Side-chain swaps in a minibinder against a Burkholderiaceae protein

An isoleucine set between two glycines in a loop is the landmark of this site on the target, a carboxypeptidase regulatory-like domain-containing protein from Burkholderiaceae. The site also offers a tyrosine-bearing loop, several leucines and a few charged side chains.

Target sequence: MCAARRGSAVLKPAKERSDTMKNRHQRGLAVLAASLLGVTGFATRVHAQDSNGVPPVSTQGEVSYTSGGIGLDESQALRREMPHWPLALRFTGSRNEYLADVQVTITRAGGQSVLDTISQGPYMLVKLAPGRYTVRAQYEDTAQTKSIKLERHATLAFRWSQP

Starting minibinder, 91 residues: SELMKVIRELMEEVQEGKEMVKLSEEQGNVFLEEMKELGGALIKEVSATGPVSKSFERKLPDFQEKKDYKMVFETLANILVHAEEQERAAQ

This is the structural model for those sequences.
């Protein structure tokens, strides 16, 4: 299959170098991507049939939580599960890029901390009893705080102007 | 973007035609060496398509060090799919 111009997102073939240089670059990327997809394609297919692609659930006291979304399958699974959890948290930068390693502290009204953990990707899902909570999220040196009255479901989006 | 389109097409071809292929340890080592040489260039091309955070970007060296080929691909795929979603939403 001779598809030098088909499917190359990085190259703008109408104005670039010679066809020889464009063809080498496209072949190099295609060979690398095909090798990568060949190795991971079988694992990804098996993993994609897993109806529970959500990361393992952890517990602190009465609070259950899961966090992740570094990989594509896990990110999509967490987004699908968001409406089924009482509290969903999403962490992005100023250009909507995904963040990880966000320090999260959830405090019940009255000041008691009920969750203190570090996000394992751009999403964290939390099972909490209904009530009033303050969620503190710190990315790098900057923290943000949001207070909520949690009933059946709430989604909190945290965005940092400096990643 | 055009890079996202190429990746999706390759994923479709692999799933349709090469499901039965398994790589030996030697083939895995060759793949790792290819990733070391071209992985940086691919990350740069992905970054030029859309922003990538430091916390996301630093996950890739850890996966490469552990030879976790699935997570290397999954991470790159997530960055690319997310960038495509952002581009589509901006239209």
């Amino acid at each position: 299959m001779c598809a030098a111009r088909r499917g190359s997102a990085v190259l703008k073939p109408a104005k670039e170098r010679s066809d020889t240089m464009k063809n080498r670059h496209q072949r190099g990327l295609a060979v690398l991507a095909a090798s990568l997809l060949g190795v991971t394609g079988f694992a990804t297919r098996v993993h994609a049939q897993d109806s529970n692609g959500v990361p393992p659930v952890s517990t602190q006291g009465e609070v259950s939580y899961t966090s992740g979304g570094i990989g594509l399958d896990e990110s999509q699974a967490l987004r699908r599960e968001m409406p089924h959890w009482p509290l969903a948290l999403r962490f992005t930068g100023s250009r909507n890029e995904y963040l990880a390693d966000v320090q999260v502290t959830i405090t019940r009204a009255g000041g008691q901390s009920v969750l203190d953990t570090i996000s394992q990707g751009p999403y964290m899902l939390v099972k909490l009893a209904p009530g009033r909570y303050t969620v503190r999220a710190q990315y790098e040196d900057t923290a943000q705080t949001k207070s909520i009255k949690l009933e059946r479901h709430a989604t909190l989006a945290f965005r940092w102007s400096q990643p | 973007s055009e890079l996202m389109k190429v990746i999706r097409e390759l994923m479709e071809e692999v799933q349709e035609g090469k499901e039965m292929v398994k790589l030996s340890e030697e083939q895995g080592n060759v793949f790792l060496e290819e990733m070391k040489e071209l992985g940086g260039a691919l990350i740069k091309e992905v970054s030029a398509t859309g922003p990538v955070s430091k916390s996301f970007e630093r996950k890739l060296p850890d996966f490469q060090e552990k030879k976790d080929y699935k997570m290397v691909f999954e991470t790159l795929a997530n960055i690319l799919v997310h960038a495509e979603e952002q581009e589509r939403a901006a239209q």

All structures and binding outcomes here are computed predictions, not measurements. In the starting complex, binder F56, K59 and F63 of helix 3 and T75 of helix 4 gather around target I70. Helix 4 also runs along target L72, while helices 1 and 2 rest near target L36. Each candidate applies one or two swaps to the running best, initially the starting design, and is compared with it.

(1) The candidate carrying E13L and E65N is classed as strongly affinity-reducing in the prediction. Neither glutamate, in helix 1 and helix 3 respectively, has a steady target partner, and the altered binder cannot be placed reliably. The contacts do not explain the loss or show which swap causes it.

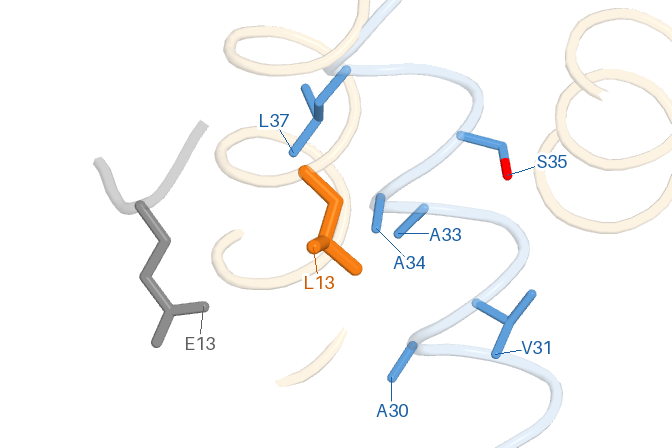
E13L overlaid on the earlier pose near target A33, A34 and L37, with the old side chain gray, the new one orange and target residues blue. Only one of the repeated predictions is pictured each time, with dashes for its possible hydrogen bonds; only those that persist from model to model count as bonds in the text.

(2) For E19K with K70R, the computed verdict is neutral. Position 19 in helix 1 makes no lasting contact with either charge. In helix 4, the arginine exchanges the lysine's packing against target H47 for contact with target A43 and a salt bridge to D73. The binder shifts and its F56 leaves target L99, which may offset the new bridge. Neither swap is kept.

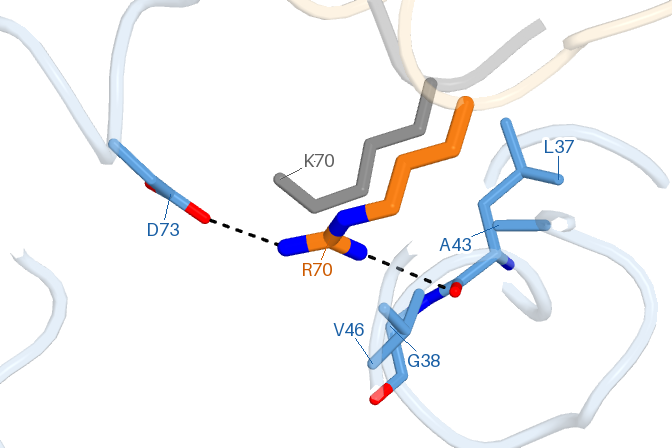
K70R near target A43 and D73, with the old binder overlaid on the new pose.

(3) Per the model, F31H with R58I probably lowers affinity sharply. Binder F31 in helix 2 lies against target S35 and L36, and binder R58 in helix 3 pairs with target D101. Histidine makes the first position more polar and isoleucine removes the charge from the second. Either could matter, but no dependable complex emerges to inspect.

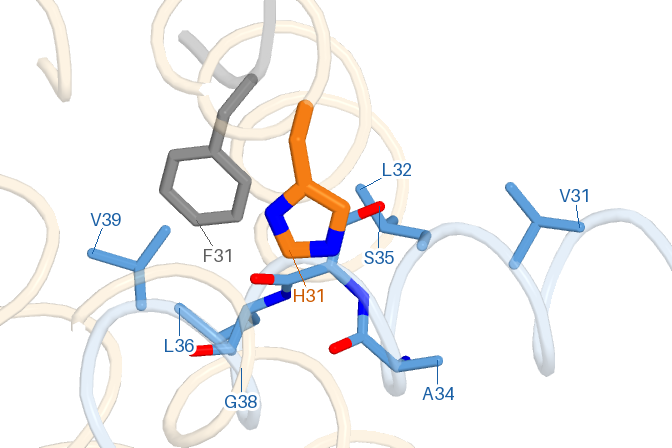
F31H overlaid on the earlier pose near target S35 and L36.

(4) E85V falls in the predicted class of strongly affinity-reducing swaps. This helix 4 glutamate forms a salt bridge with target R79, and with valine the binder finds no convincing placement. Loss of the charge pair is a likely cause, although valine's poor fit to helices may contribute.

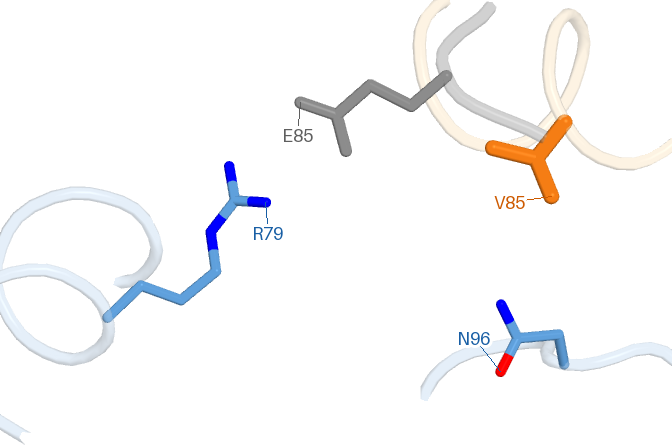
E85V overlaid on the earlier pose near target R79 and N96.

(5) R58H receives a modelled verdict of a large loss. Histidine is shorter than arginine and mostly uncharged, so it probably cannot sustain the bridge to target D101, and the binding arrangement becomes uncertain. This suggests that losing the arginine could also suffice to explain candidate 3. The starting design remains the running best.

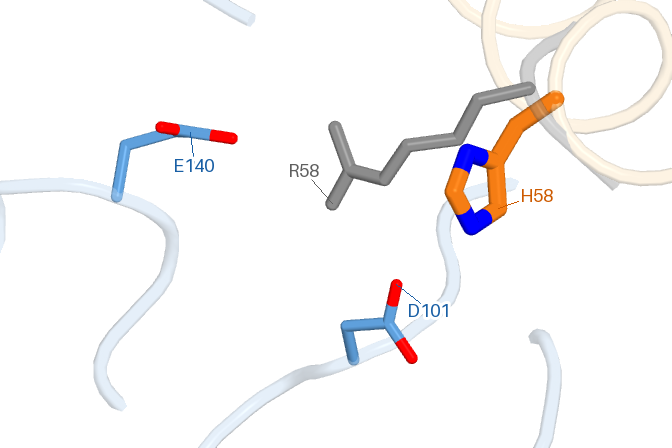
R58H overlaid on the earlier pose near target D101 and E140.

(6) According to the model, P61K probably boosts affinity. Neither residue at this helix 3 position holds a target contact, so the effect appears indirect. Proline lacks the backbone amide hydrogen that a helix uses, and replacing it may let helix 3 settle more favorably. As the pose shifts, binder R58 adds a salt bridge to target E140, and binder E34 and L38 meet target R24 and H25. This candidate becomes the running best.

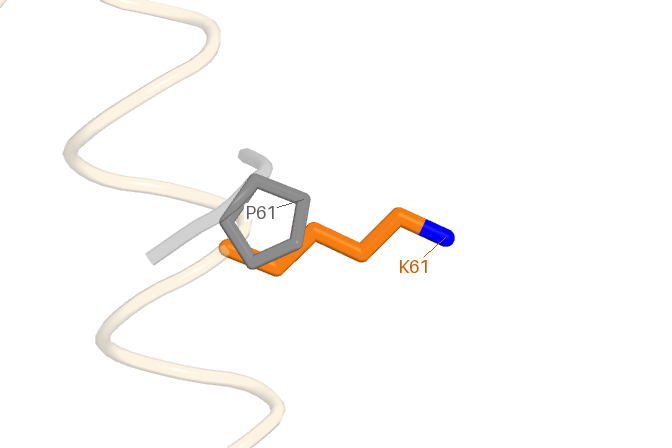
P61K with the old binder overlaid on the new pose and no target residue close enough to draw.

(7) The R8T candidate is classed as affinity-neutral by prediction. Neither side chain in helix 1 engages the target steadily. The recent contacts with target R24 and H25 disappear without evident cost, suggesting that they contribute little. The swap is set aside.

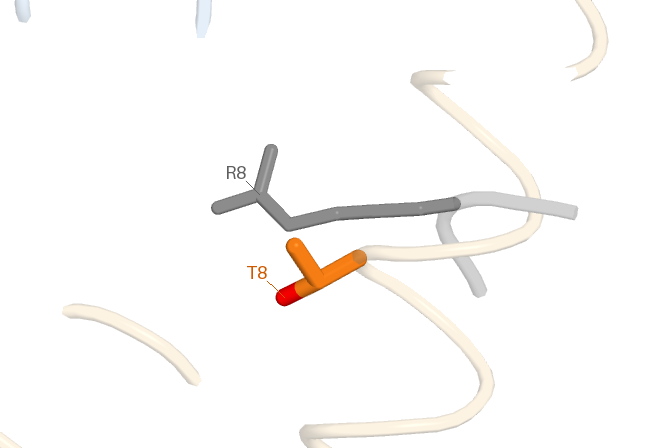
R8T with the old binder overlaid on the new pose and no target residue in drawing range.

(8) On F56Y with Q86L, the predicted verdict is neutral. Binder F56 nestles among target I70, Y98, L99 and P122. Tyrosine preserves that packing and adds hydrogen bonds to the target backbone at G69 and I70, while leucine in helix 4 touches target N96 as glutamine does. The new bonds may only repay the cost of taking a hydroxyl out of water, or the two swaps may cancel. Neither is retained.

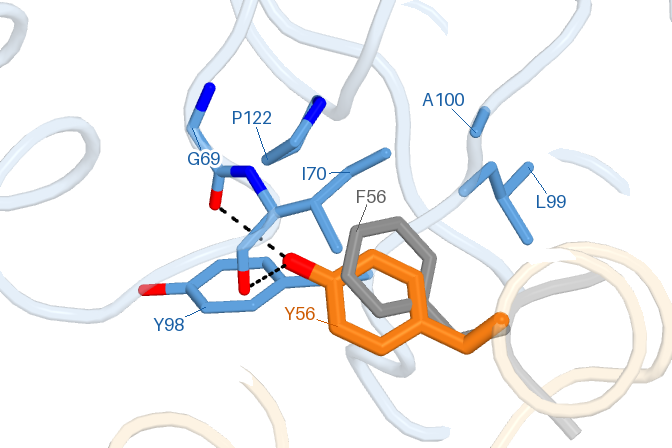
F56Y among target G69, I70, Y98, L99 and P122.

(9) The model indicates that E26Y probably does not alter affinity. This helix 2 position has no steady target partner as glutamate or tyrosine, so the ring apparently has nothing to bury against. Contacts with target R24 and H25 again lapse, and the running best stands.

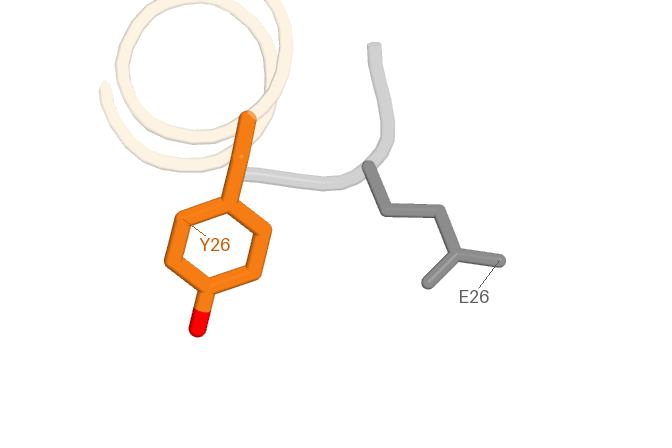
E26Y with the old binder overlaid on the new pose and no target residue near enough to show.

(10) The pair E13L and E74Q is classed as affinity-enhancing in the prediction. Binder E74 in helix 4 hydrogen-bonds to the target backbone at L72 and D73, but brings its negative charge close to that of D73. Glutamine keeps those bonds and replaces the likely repulsion with a hydrogen bond to the aspartate side chain. Meanwhile binder L13 gains hydrophobic contact with target L36 in a shifted pose. Either swap may supply the gain, and both pass into the running best. The loss in candidate 1 therefore seems to reflect E65N or the different sequence background.

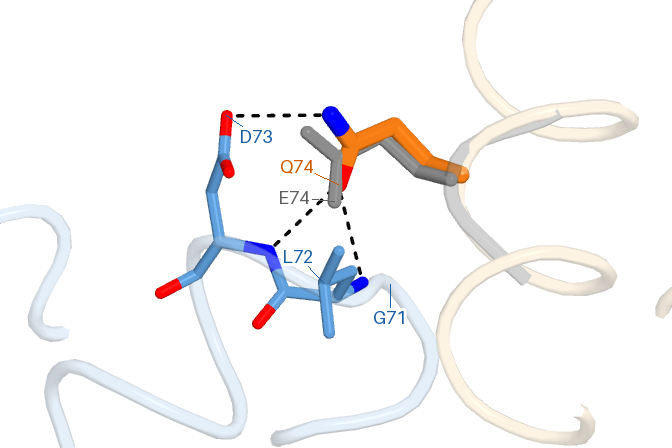
E74Q beside target G71, L72 and D73, with the old binder overlaid on the new pose.

(11) For F56M with T75F, the computed verdict is a loss. Methionine still reaches target I70, Y98 and L99, but gives up the ring's contacts with A100 and P122. Phenylalanine at binder position 75 meets only target I70, as threonine does. Poorer filling at position 56 or excess bulk at 75 could be responsible, and both swaps are dropped.

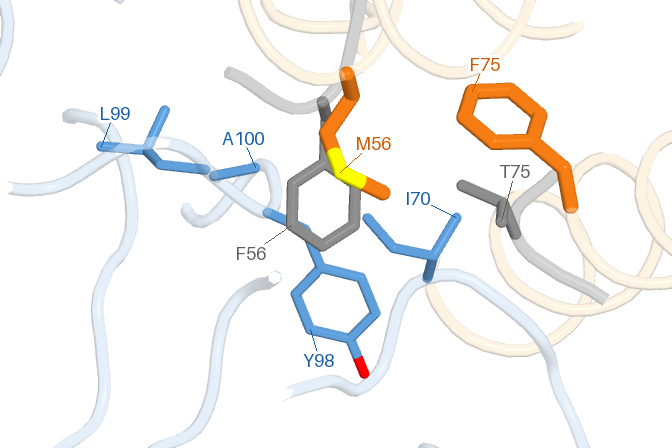
F56M and T75F near target I70, Y98, L99 and A100, with the old binder overlaid on the new pose.

(12) Per the model, M4I with Q74V probably weakens binding greatly. Binder M4 in helix 1 only grazes target L72, and isoleucine makes no steady contact. Valine at position 74 loses all the hydrogen bonds to target L72 and D73. The binder moves, its P51 leaving target R95 and E97 and its A77 leaving target L72. The lost polar bonds are the likelier cause, although neither swap is tested alone.

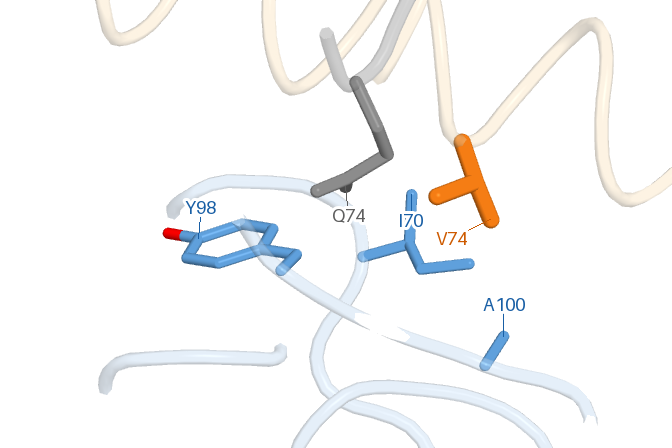
Q74V near target I70, Y98 and A100, with the old binder overlaid on the new pose.

(13) K5E has a predicted classification of affinity-neutral. The pose shifts, but this helix 1 position lacks a steady target partner before and after, which may explain why reversing its charge matters so little. The running best keeps its lysine.

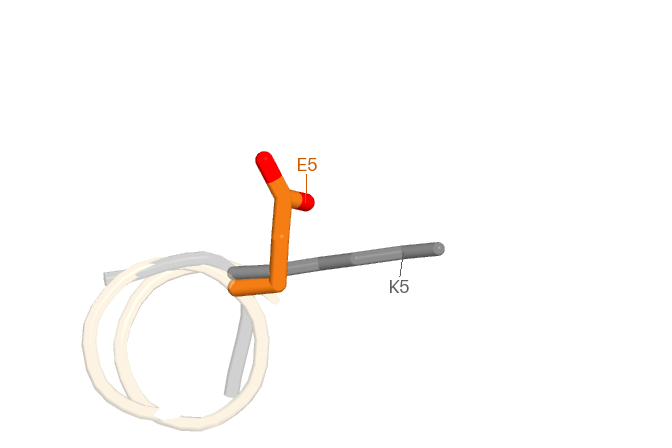
K5E with the old binder overlaid on the new pose and no target residue close enough to draw.

(14) V52K with N78F draws a modelled verdict of a large loss. Binder position 52, in a loop, merely brushes target E97 in either form. In helix 4, binder N78 hydrogen-bonds to target S75 and to the backbone of target G69 and I70. Phenylalanine packs in the same place but forms none of these bonds. Covering polar groups without satisfying them plausibly explains the loss, though V52K may contribute.

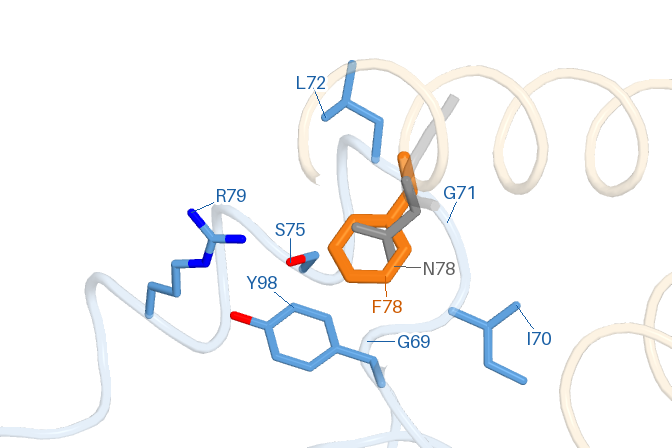
N78F among target G69, I70, L72, S75 and Y98.

(15) By the model's estimate, R8Y probably leaves affinity unchanged. Tyrosine reaches target L72, whereas arginine has no lasting contact. As with threonine in candidate 7, the position appears tolerant, and the added packing does not earn the swap a place in the running best.

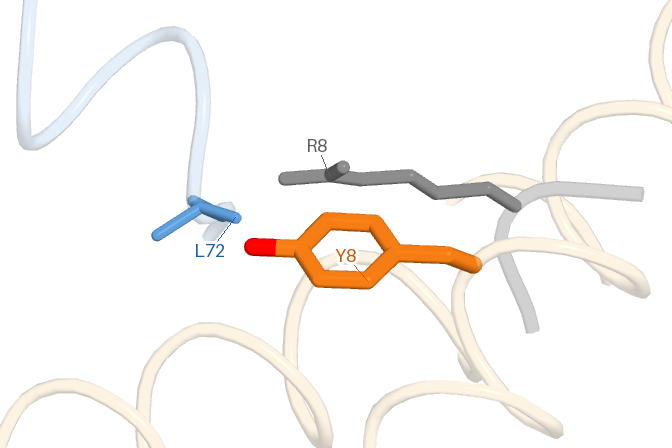
R8Y beside target L72.

(16) The M20L candidate is computed to be affinity-neutral. One hydrophobic side chain replaces another in helix 1, and although the binder shifts, neither holds on to the target. The swap is not carried forward.

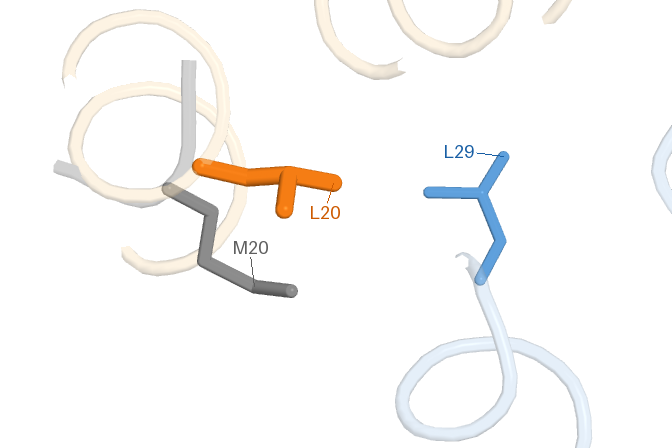
M20L near target L29, with the old binder overlaid on the new pose.

(17) For E16T with E34S, the predicted verdict is neutral. Neither glutamate has a steady target contact in the running best. Threonine in helix 1 skims target A43 and serine in helix 2 rests against target L36, contacts perhaps too small to matter. Neither swap is adopted.

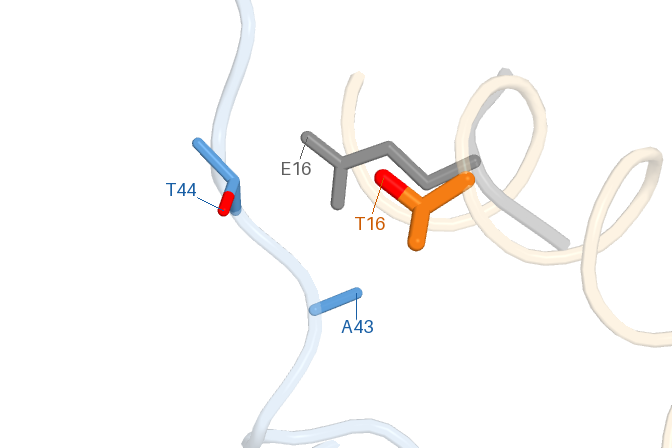
E16T near target A43 and T44, with the old binder overlaid on the new pose.

The best design overall is candidate 10, which carries E13L, P61K and E74Q. It is predicted to bind better than the starting design, with a confidently modelled interface.

Final sequence: SELMKVIRELMELVQEGKEMVKLSEEQGNVFLEEMKELGGALIKEVSATGPVSKSFERKLKDFQEKKDYKMVFQTLANILVHAEEQERAAQ

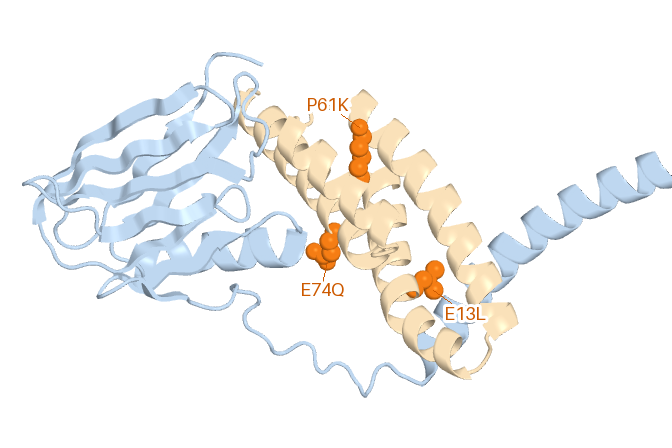
The whole final complex, with the target pale blue, the binder pale orange and side chains that differ from the start as orange spheres.

The predictions favor an interface carried by binder helices 3 and 4. An aromatic ring at binder position 56 suits the patch formed by target I70, Y98, L99 and P122, while binder A77 and V81 supply small hydrophobic surfaces for target L72. Beside this packing, neutral amides at binder positions 74 and 78 bond to the target backbone between G69 and D73. Binder S53, S55 and H82 add hydrogen bonds along the target's Y98 loop, though they are never varied.

The predictions also favor complementary charges: arginine at binder position 58 for target D101 and E140, and glutamate at 85 for target R79. Lysine is preferred to proline at binder position 61, and leucine at 13 may help by covering target L36. They argue against breaking the salt bridges and, on the less direct evidence of paired swaps, against hydrophobic replacements for the two amides or a negative charge beside target D73. Single swaps at positions in helices 1 and 2 that lack a steady target contact bring no predicted gain.